# Designing an antibody Fv against an archaeal thioredoxin-like protein

The target is a thioredoxin-like fold domain-containing protein from Archaea, or possibly one domain of it. Its site is a largely acidic helix flanked by loops.

Target sequence: MRNKIKVFVKGCRTCEEVLEMLEIGKCSGCELIVLSEEEEIKKYNIKVFPTIIINDKIKIEGKPNFPLICSEELYRFLEKNYSIN

Starting Fv: VH: EVQLQESGPSLVKPSQTLSLTCSVTGDSISRKSFSWIRKFPGNKLEYMGYIGYTGSTDYHPSLKSRISITRDTSKNQHYLQLSSVTTEDTATYYCANFSLEYWGEGTLVTVSA VL: DIVLTQSPATLSVTPGDSVSLSCRASQSVNFYLHWYQQKSHESPRLLIKYATASISGIPSRFSGSGSGTDFTLSINSVETEDFGMYFCQQTQDDDVTFGGGTKLEIK

Co-folded model of the target and the binder:
């Protein structure tokens, strides 16, 4: 499973914790991209920090209530419940 | 391979300010966040607070009026100050990284007249 | 503050036994619950993050389970090096707290 994971952050404790969780739980071969520039924030219309965007089609805002540990089951759940469309 | 080492006095008198230094090797503190934790006699752990990579701090509510965590990125050190100490502040003091994966060796500080 | 209650306070076992250590939170911490070991005269060592996540360099005999308010650290086939204190910690809210600890000692 190869996913492109963008994480939009600002200086906050929750941001650091979510980044740590993603680093621990991401699949081998997944790309983690940390974004904090105003241009990128505006481009993606980010209002909540942190915000996680996966493959430009899944959006998770704020502190997750579920573990972000890579599995096919997780990504099916995210596509069903957290799709941008 | 981040390594952390606490240093400072082992004996402090009541009403004085406890001052400790955490020296960090193997990583730069300018892009990382660090925590202070203490362990009381009887094995009780207390999270004291942290300093973020932006310089922002967050402190345990019971310590807010007495605690200060600061840093000097040019020396790769961060510092704990706890004012107006009492014998109840006797503890082993640890510095650690944000995730609490890397801990210093700890330093016992005794507050006694 | 979220109170973490660990039980039992002391657990006496023989090497080779499998054991479970309990941590109960006063309110839900979802999965933001972490486990640490501290041996005599040593600093705490991170064992498990986010209730179940394995940490590099930690023996596979350590595992975590649970969510919400009830959490368990399991040690499959305790070794002599495993004796010491075990603490849980929550990061669900900004006022980070630790449990009171469980002492694992040789019978």
């Amino acid at each position: 499973m190869r996913n492109k994971i963008k994480v939009f952050v600002k200086g906050c404790r929750t941001c650091e914790e979510v980044l740590e969780m993603l680093e621990i739980g991401k699949c081998s071969g997944c790309e983690l991209i940390v974004l904090s520039e105003e241009e990128e924030i505006k481009k993606y219309n980010i209002k909540v920090f942190p915000t996680i965007i996966i493959n430009d089609k899944i959006k998770i805002e704020g502190k997750p209530n579920f573990p972000l540990i890579c599995s096919e089951e997780l990504y099916r759940f995210l596509e069903k419940n957290y799709s941008i469309n | 391979e981040v390594q952390l080492q606490e240093s400072g006095p082992s004996l402090v008198k009541p009403s004085q300010t406890l001052s400790l230094t955490c020296s960090v090797t193997g990583d730069s503190i300018s892009r990382k966040s660090f925590s202070w934790i203490r362990k009381f006699p009887g094995n009780k752990l207390e999270y004291m607070g942290y300093i973020g990579y932006t310089g922002s701090t967050d402190y345990h509510p019971s310590l807010k009026s007495r605690i200060s965590i600061t840093r000097d990125t040019s020396k790769n050190q961060h510092y704990l100050q706890l004012s107006s100490v009492t014998t109840e502040d006797t503890a082993t003091y640890y510095c650690a990284n944000f995730s609490l994966e890397y801990w210093g060796e700890g330093t016992l500080v005794t507050v006694s007249a | 503050d979220i109170v973490l209650t660990q039980s039992p306070a002391t657990l006496s076992v023989t090497p080779g036994d499998s054991v479970s250590l309990s941590c109960r939170a006063s309110q839900s911490v979802n999965f933001y619950l972490h486990w640490y070991q501290q041996k005599s005269h040593e600093s705490p060592r991170l064992l498990i993050k986010y209730a179940t996540a394995s940490i590099s360099g930690i023996p596979s005999r350590f595992s975590g389970s649970g969510s919400g308010t009830d959490f368990t650290l399991s040690i499959n086939s305790v070794e002599t090096e495993d004796f010491g204190m075990y603490f849980c910690q929550q990061t669900q809210d900004d006022d980070v707290t630790f449990g009171g600890g469980t002492k694992l000692e040789i019978k």

The helix presents Arg13, Glu16, Glu17, Glu20, Met21 and Ile24, and the loops supply Lys10 to Cys12 and Lys63 to Pro67. Target residues carry no prefix, while H: and L: mark the binder's heavy and light chains, each numbered sequentially. Every structure and outcome here is a computed prediction, not a measurement.

## Mutant 1

Problem: L:Thr91 hydrogen-bonds to Glu17 and, through its backbone, to Lys63. True or false: the L:T91E mutant and the starting design are predicted to bind about equally?

Solution: False; the mutant is predicted to bind worse. L:Glu91 keeps the backbone bond but puts negative charge beside Glu17, which loses its contacts with L:Tyr32 and L:Tyr50. Repulsion is the likely cause. The starting design remains the parent sequence, meaning the best so far.

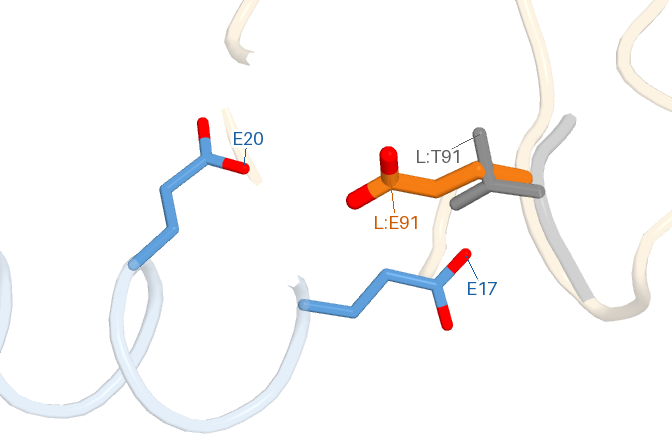
L:T91E near Glu17 and Glu20, with the old side chain gray, the new one orange and target residues blue. Dashes in these pictures mark polar contacts in a single prediction; the text counts only contacts that most of the models share.

## Mutant 2

Problem: H:Lys32, in CDR-H1, makes no lasting target contact. Is H:K32S neutral for predicted binding?

Solution: No, it is beneficial, and it joins the parent sequence. Serine makes no lasting contact either, but H:Tyr50 gains packing and a hydrogen bond with Glu16, suggesting an indirect effect.

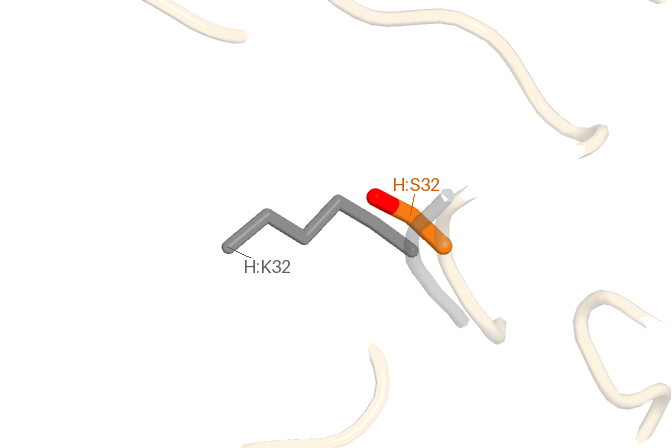
H:K32S, with no target residue near enough to draw.

## Mutant 3

Problem: H:Tyr50 and H:Phe98 lie against Arg13 and Glu16, the latter also reaching Glu17. H:Ser99 grazes Glu20, and L:Val96 grazes Arg13. Could H:Y50A, H:F98L, H:S99F and L:V96L tighten the predicted hold?

Solution: No, the predicted hold is far looser. The mutant cannot be placed reliably, so its contacts are unknown. Removing two rings from the helix may be responsible, though no edit is isolated.

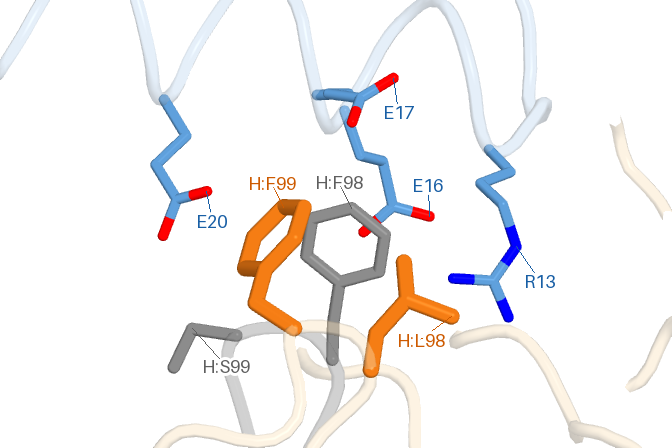
H:F98L and H:S99F with Arg13, Glu16, Glu17 and Glu20.

## Mutant 4

Problem: L:Tyr32 hydrogen-bonds to the Pro64 backbone, and L:Tyr50 to Glu20 and the Glu17 backbone; both touch Met21. True or false: L:Y32F with L:Y50E leaves predicted binding about equal?

Solution: False; predicted binding is far worse, and no trustworthy placement emerges. Phenylalanine lacks the bonding hydroxyl, while glutamate brings negative charge toward an acidic helix. Either could contribute.

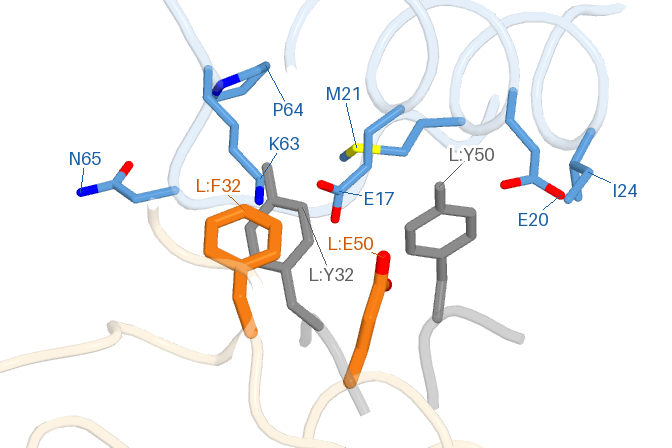
L:Y32F and L:Y50E with Glu17, Glu20, Met21 and Pro64.

## Mutant 5

Problem: H:Ser33 hydrogen-bonds to Glu16, H:Ser99 brushes Glu20, L:Tyr32 spans Glu17, Met21, Lys63 and Pro64, and framework residue L:Lys49 forms a salt bridge with Glu20. Are H:S33R, H:S99N, L:Y32R and L:K49R together neutral for predicted binding?

Solution: No, they are strongly detrimental. H:Arg33 pairs with Glu16, L:Arg32 pairs with Glu17, and H:Asn99 rests against Glu20. However, L:Arg32 loses Met21 and sits near positive Lys63, while L:Arg49 trades the Glu20 bridge for contact with Ile24. The new salt bridges apparently cannot offset these costs.

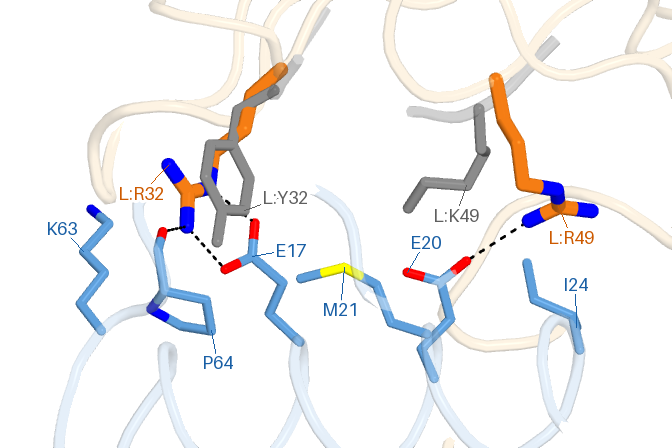
L:Y32R and L:K49R with Glu17, Glu20, Ile24 and Lys63.

## Mutant 6

Problem: In CDR-H2, H:Tyr50 touches Arg13 and hydrogen-bonds to Glu16, while H:Thr54 just reaches Gly11. Could H:Y50F with H:T54D tighten the predicted hold?

Solution: Yes, the predicted hold is tighter, and both edits enter the parent sequence. H:Phe50 loses the hydrogen bond but covers Gly11, Cys12, Arg13 and Glu16. H:Asp54 bonds to the Gly11 backbone, and H:Tyr53 to the Lys10 backbone. Closer engagement of this loop probably helps, though neither edit can take sole credit.

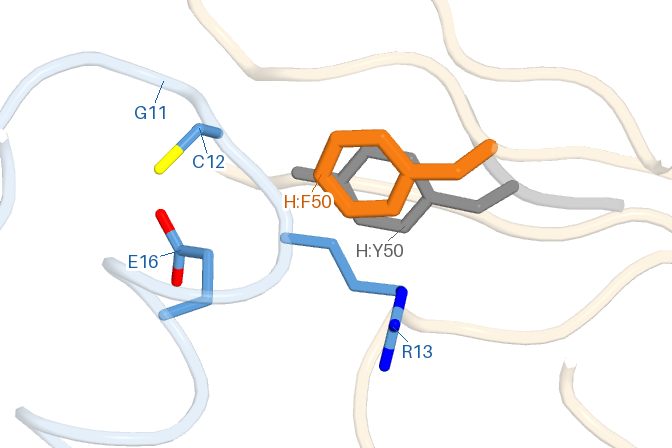
H:Y50F with Gly11, Cys12, Arg13 and Glu16.

## Mutant 7

Problem: In CDR-L1, L:Phe31 sits on Met21, Phe66 and Pro67, and L:His34 skims Glu17. True or false: L:F31Y with L:H34L is predicted to bind about as well as the parent sequence?

Solution: False; it is predicted to bind far worse. L:Tyr31 retains only Pro67, and L:Leu34 makes no stable contact. L:Asp94 loses its salt bridge to Arg13, and H:Glu101 approaches like-charged Glu20. The hydroxyl may suit the nonpolar patch poorly, or replacing histidine may disturb neighboring loops.

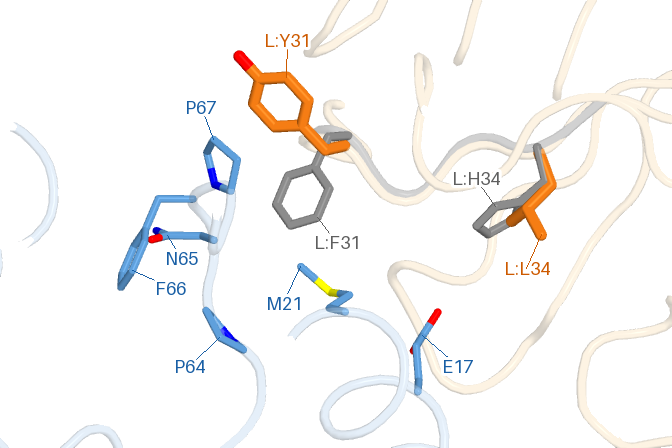
L:F31Y and L:H34L with Glu17, Met21, Phe66 and Pro67.

## Mutant 8

Problem: H:Gly52, in CDR-H2, lightly contacts Gly11. Is H:G52Y neutral for predicted binding?

Solution: No, it is detrimental. Tyrosine touches Gly11, Cys12, Arg13 and Glu16 and hydrogen-bonds to the Arg13 backbone. Yet H:Phe50 loses Gly11 and Cys12, and H:Ser33 loses its packing against Glu16. The added bulk seems to displace useful neighbors.

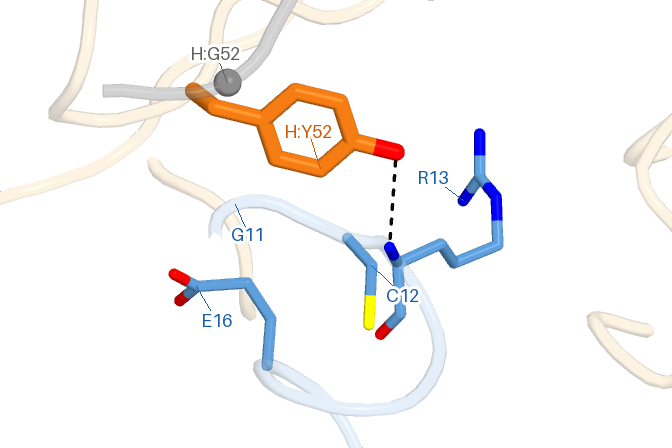
H:G52Y with Gly11, Cys12, Arg13 and Glu16.

## Mutant 9

Problem: L:Thr52, in CDR-L2, has no consistent target contact. Could L:T52S tighten the predicted hold?

Solution: No, the predicted hold stays similar, and the parent sequence stands. Serine also stays clear of the target, so the missing methyl group probably matters little.

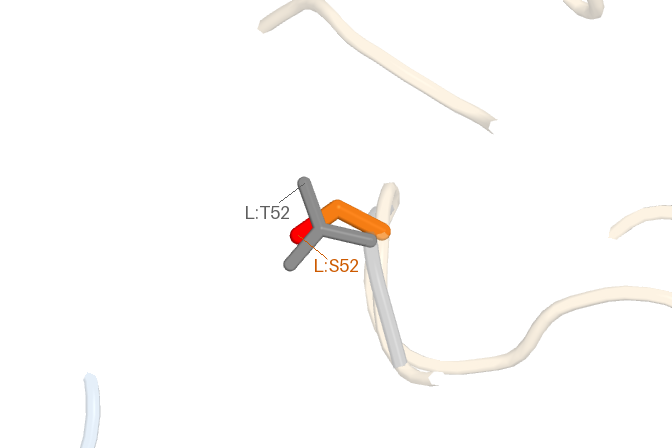
L:T52S, with no target residue within drawing range.

## Mutant 10

Problem: H:Tyr53 contacts Lys10, Gly11 and Glu16, and H:Ser56 bonds to the Gly11 backbone. L:Phe31 covers Met21, Phe66 and Pro67, and the L:Gln92 backbone bonds to Lys63. True or false: H:Y53K, H:S56D, L:F31L and L:Q92Y leave predicted binding about equal?

Solution: False; predicted binding is far worse. Both light-chain positions keep their contacts. H:Lys53 forms a salt bridge with Glu16 but abandons Lys10 and Gly11, and H:Asp56 only grazes Gly11. A weakened grip on that loop is a plausible, unisolated cause.

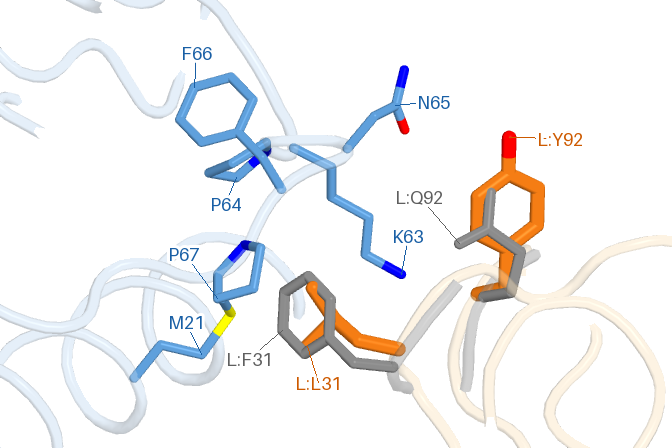
L:F31L and L:Q92Y with Met21, Lys63, Phe66 and Pro67.

## Mutant 11

Problem: H:Phe50 covers Gly11 to Arg13 and Glu16, and L:Phe31 occupies the Met21 patch. H:Leu100 and H:Glu101, in CDR-H3, lack stable target contacts. Are H:F50Y, H:L100S, H:E101D and L:F31M together neutral for predicted binding?

Solution: No, they are beneficial, and all four join the parent sequence. The restored H:Tyr50 now hydrogen-bonds to the Gly11 and Cys12 backbones, although H:Ser56 loses its Gly11 bond. Flexible, nonpolar L:Met31 keeps Met21, Phe66 and Pro67. The new bonds may explain the gain, but H:Ser100 and H:Asp101, still off the target, could act indirectly.

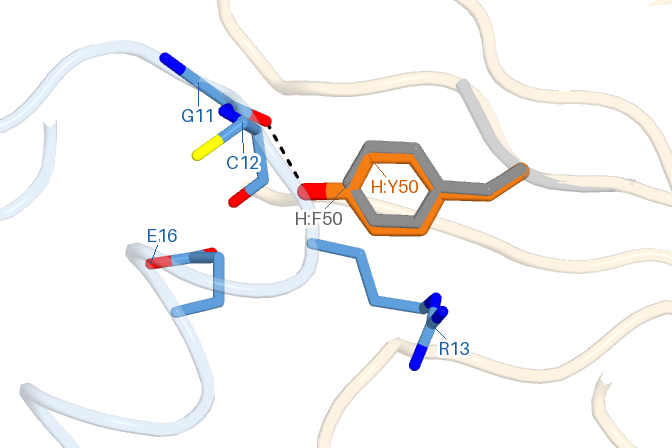
H:F50Y with Gly11, Cys12, Arg13 and Glu16.

## Mutant 12

Problem: H:Tyr50 and H:Asp54 bond to the Gly11 loop, L:Asn30 touches Asn65, and L:Tyr50 lies across Glu17, Glu20, Met21 and Ile24. Could H:Y50I, H:D54Y, L:N30T and L:Y50L tighten the predicted hold?

Solution: No, the predicted hold is far looser. H:Ile50 touches only Arg13, H:Tyr54 shifts to Val34, and L:Thr30 and L:Leu50 disengage. Losing hydrogen bonds and packing from both chains probably accounts for the drop.

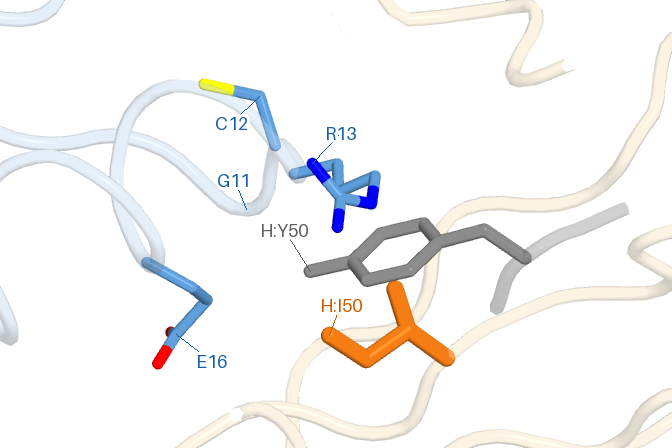
H:Y50I with Gly11, Cys12, Arg13 and Glu16.

## Mutant 13

Problem: L:Val96, in CDR-L3, brushes Arg13. True or false: the L:V96A mutant and the parent sequence are predicted to bind about equally?

Solution: True, and the edit is not kept. Alanine still brushes Arg13, though L:Tyr32 loses its packing against Pro64. Valine's extra bulk appears to contribute little.

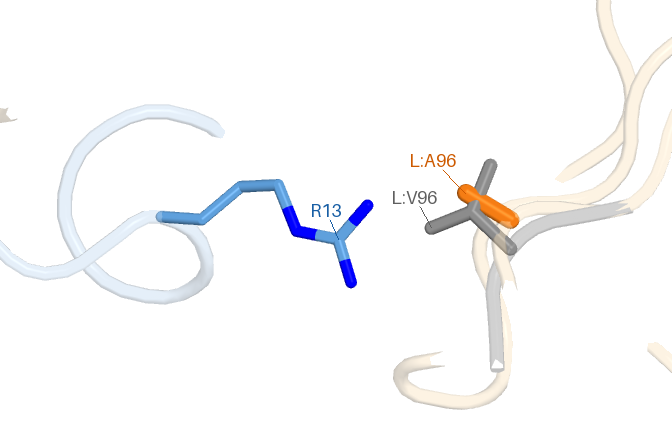
L:V96A with Arg13.

## Mutant 14

Problem: H:Asp58, in CDR-H2, forms a salt bridge with Arg13, and H:Ser99 skims Glu20. Is H:D58Y with H:S99T neutral for predicted binding?

Solution: No, it is detrimental. H:Tyr58 makes no lasting contact, H:Thr99 only skims Glu16 and Glu20, and H:Tyr50 loses its bonds to the loop backbone. Those losses and the missing salt bridge likely outweigh gains elsewhere, such as the renewed bond from H:Ser56 to Gly11.

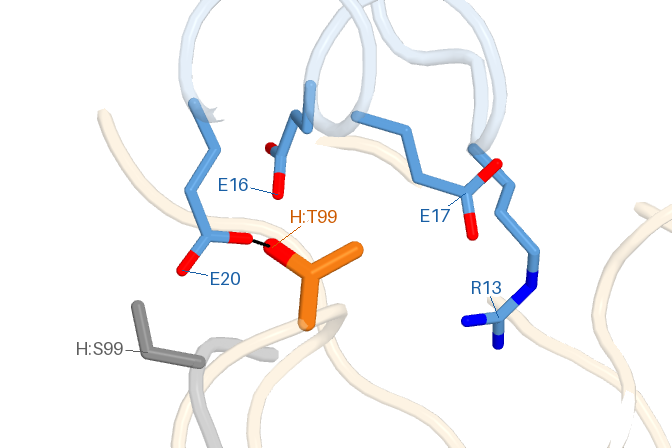
H:S99T with Arg13, Glu16, Glu17 and Glu20.

## Mutant 15

Problem: H:Ser33 nestles against Glu16 and hydrogen-bonds to it, while H:Ser99 just reaches Glu20. Could H:S33R with H:S99P tighten the predicted hold?

Solution: No, the predicted hold is looser. Arginine forms a salt bridge with Glu16 and proline rests against Glu20, but H:Tyr50 loses its Cys12 bond and H:Phe98 loses Glu20. Arginine's size or proline's rigidity may unsettle these rings.

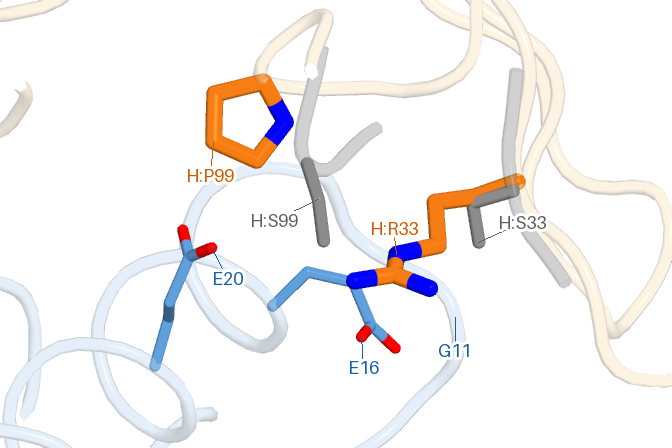
H:S33R and H:S99P with Gly11, Glu16 and Glu20.

## Mutant 16

Problem: H:Gly52 grazes Gly11. True or false: H:G52K leaves predicted binding about equal?

Solution: False; predicted binding is far worse. Lysine makes only glancing contact with Gly11, Cys12 and Arg13. H:Tyr50 exchanges its loop bonds for one to Glu16, and H:Ser33 loses packing there. As with tyrosine at this position, crowding is the likely cause.

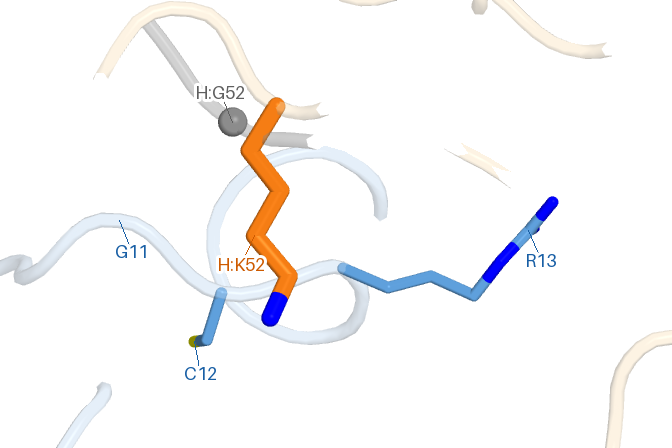
H:G52K with Gly11, Cys12 and Arg13.

## What this target wants

The best design is mutant 11, which carries H:K32S, H:T54D, H:L100S, H:E101D and L:F31M relative to the start. It is predicted to bind far better than the start, with a confidently modelled interface.

Final sequence: VH: EVQLQESGPSLVKPSQTLSLTCSVTGDSISRSSFSWIRKFPGNKLEYMGYIGYDGSTDYHPSLKSRISITRDTSKNQHYLQLSSVTTEDTATYYCANFSSDYWGEGTLVTVSA VL: DIVLTQSPATLSVTPGDSVSLSCRASQSVNMYLHWYQQKSHESPRLLIKYATASISGIPSRFSGSGSGTDFTLSINSVETEDFGMYFCQQTQDDDVTFGGGTKLEIK

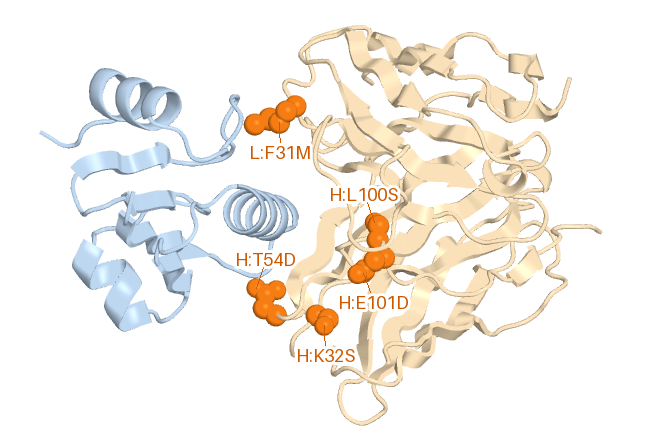
The final complex, with the target pale blue, the binder pale orange and side chains that differ from the start as orange spheres.

At the Gly11 loop, the predictions favor hydrogen bonds to the target backbone from H:Tyr50, H:Tyr53 and H:Asp54. Position H:50 appears to want an aromatic ring, since both tyrosine and phenylalanine feature in improved designs. Nearby, glycine is preferred at H:52, and serine over lysine at H:32.

Along the helix, they favor the rings of H:Phe98 and L:Tyr50, with small hydroxyl-bearing H:Ser33 and L:Thr91 facing Glu16 and Glu17. Acidic H:Asp58 and L:Asp94 pair with Arg13, and basic L:Lys49 with Glu20. Toward the other loop, they favor L:Tyr32 bonding to Pro64, and nonpolar methionine or phenylalanine at L:31 against Met21, Phe66 and Pro67.

The predictions argue against bulk at H:52 and negative charge beside Glu17. On the less certain evidence of combined edits, they also disfavor stripping away interface rings or adding salt bridges at the expense of existing packing and hydrogen bonds.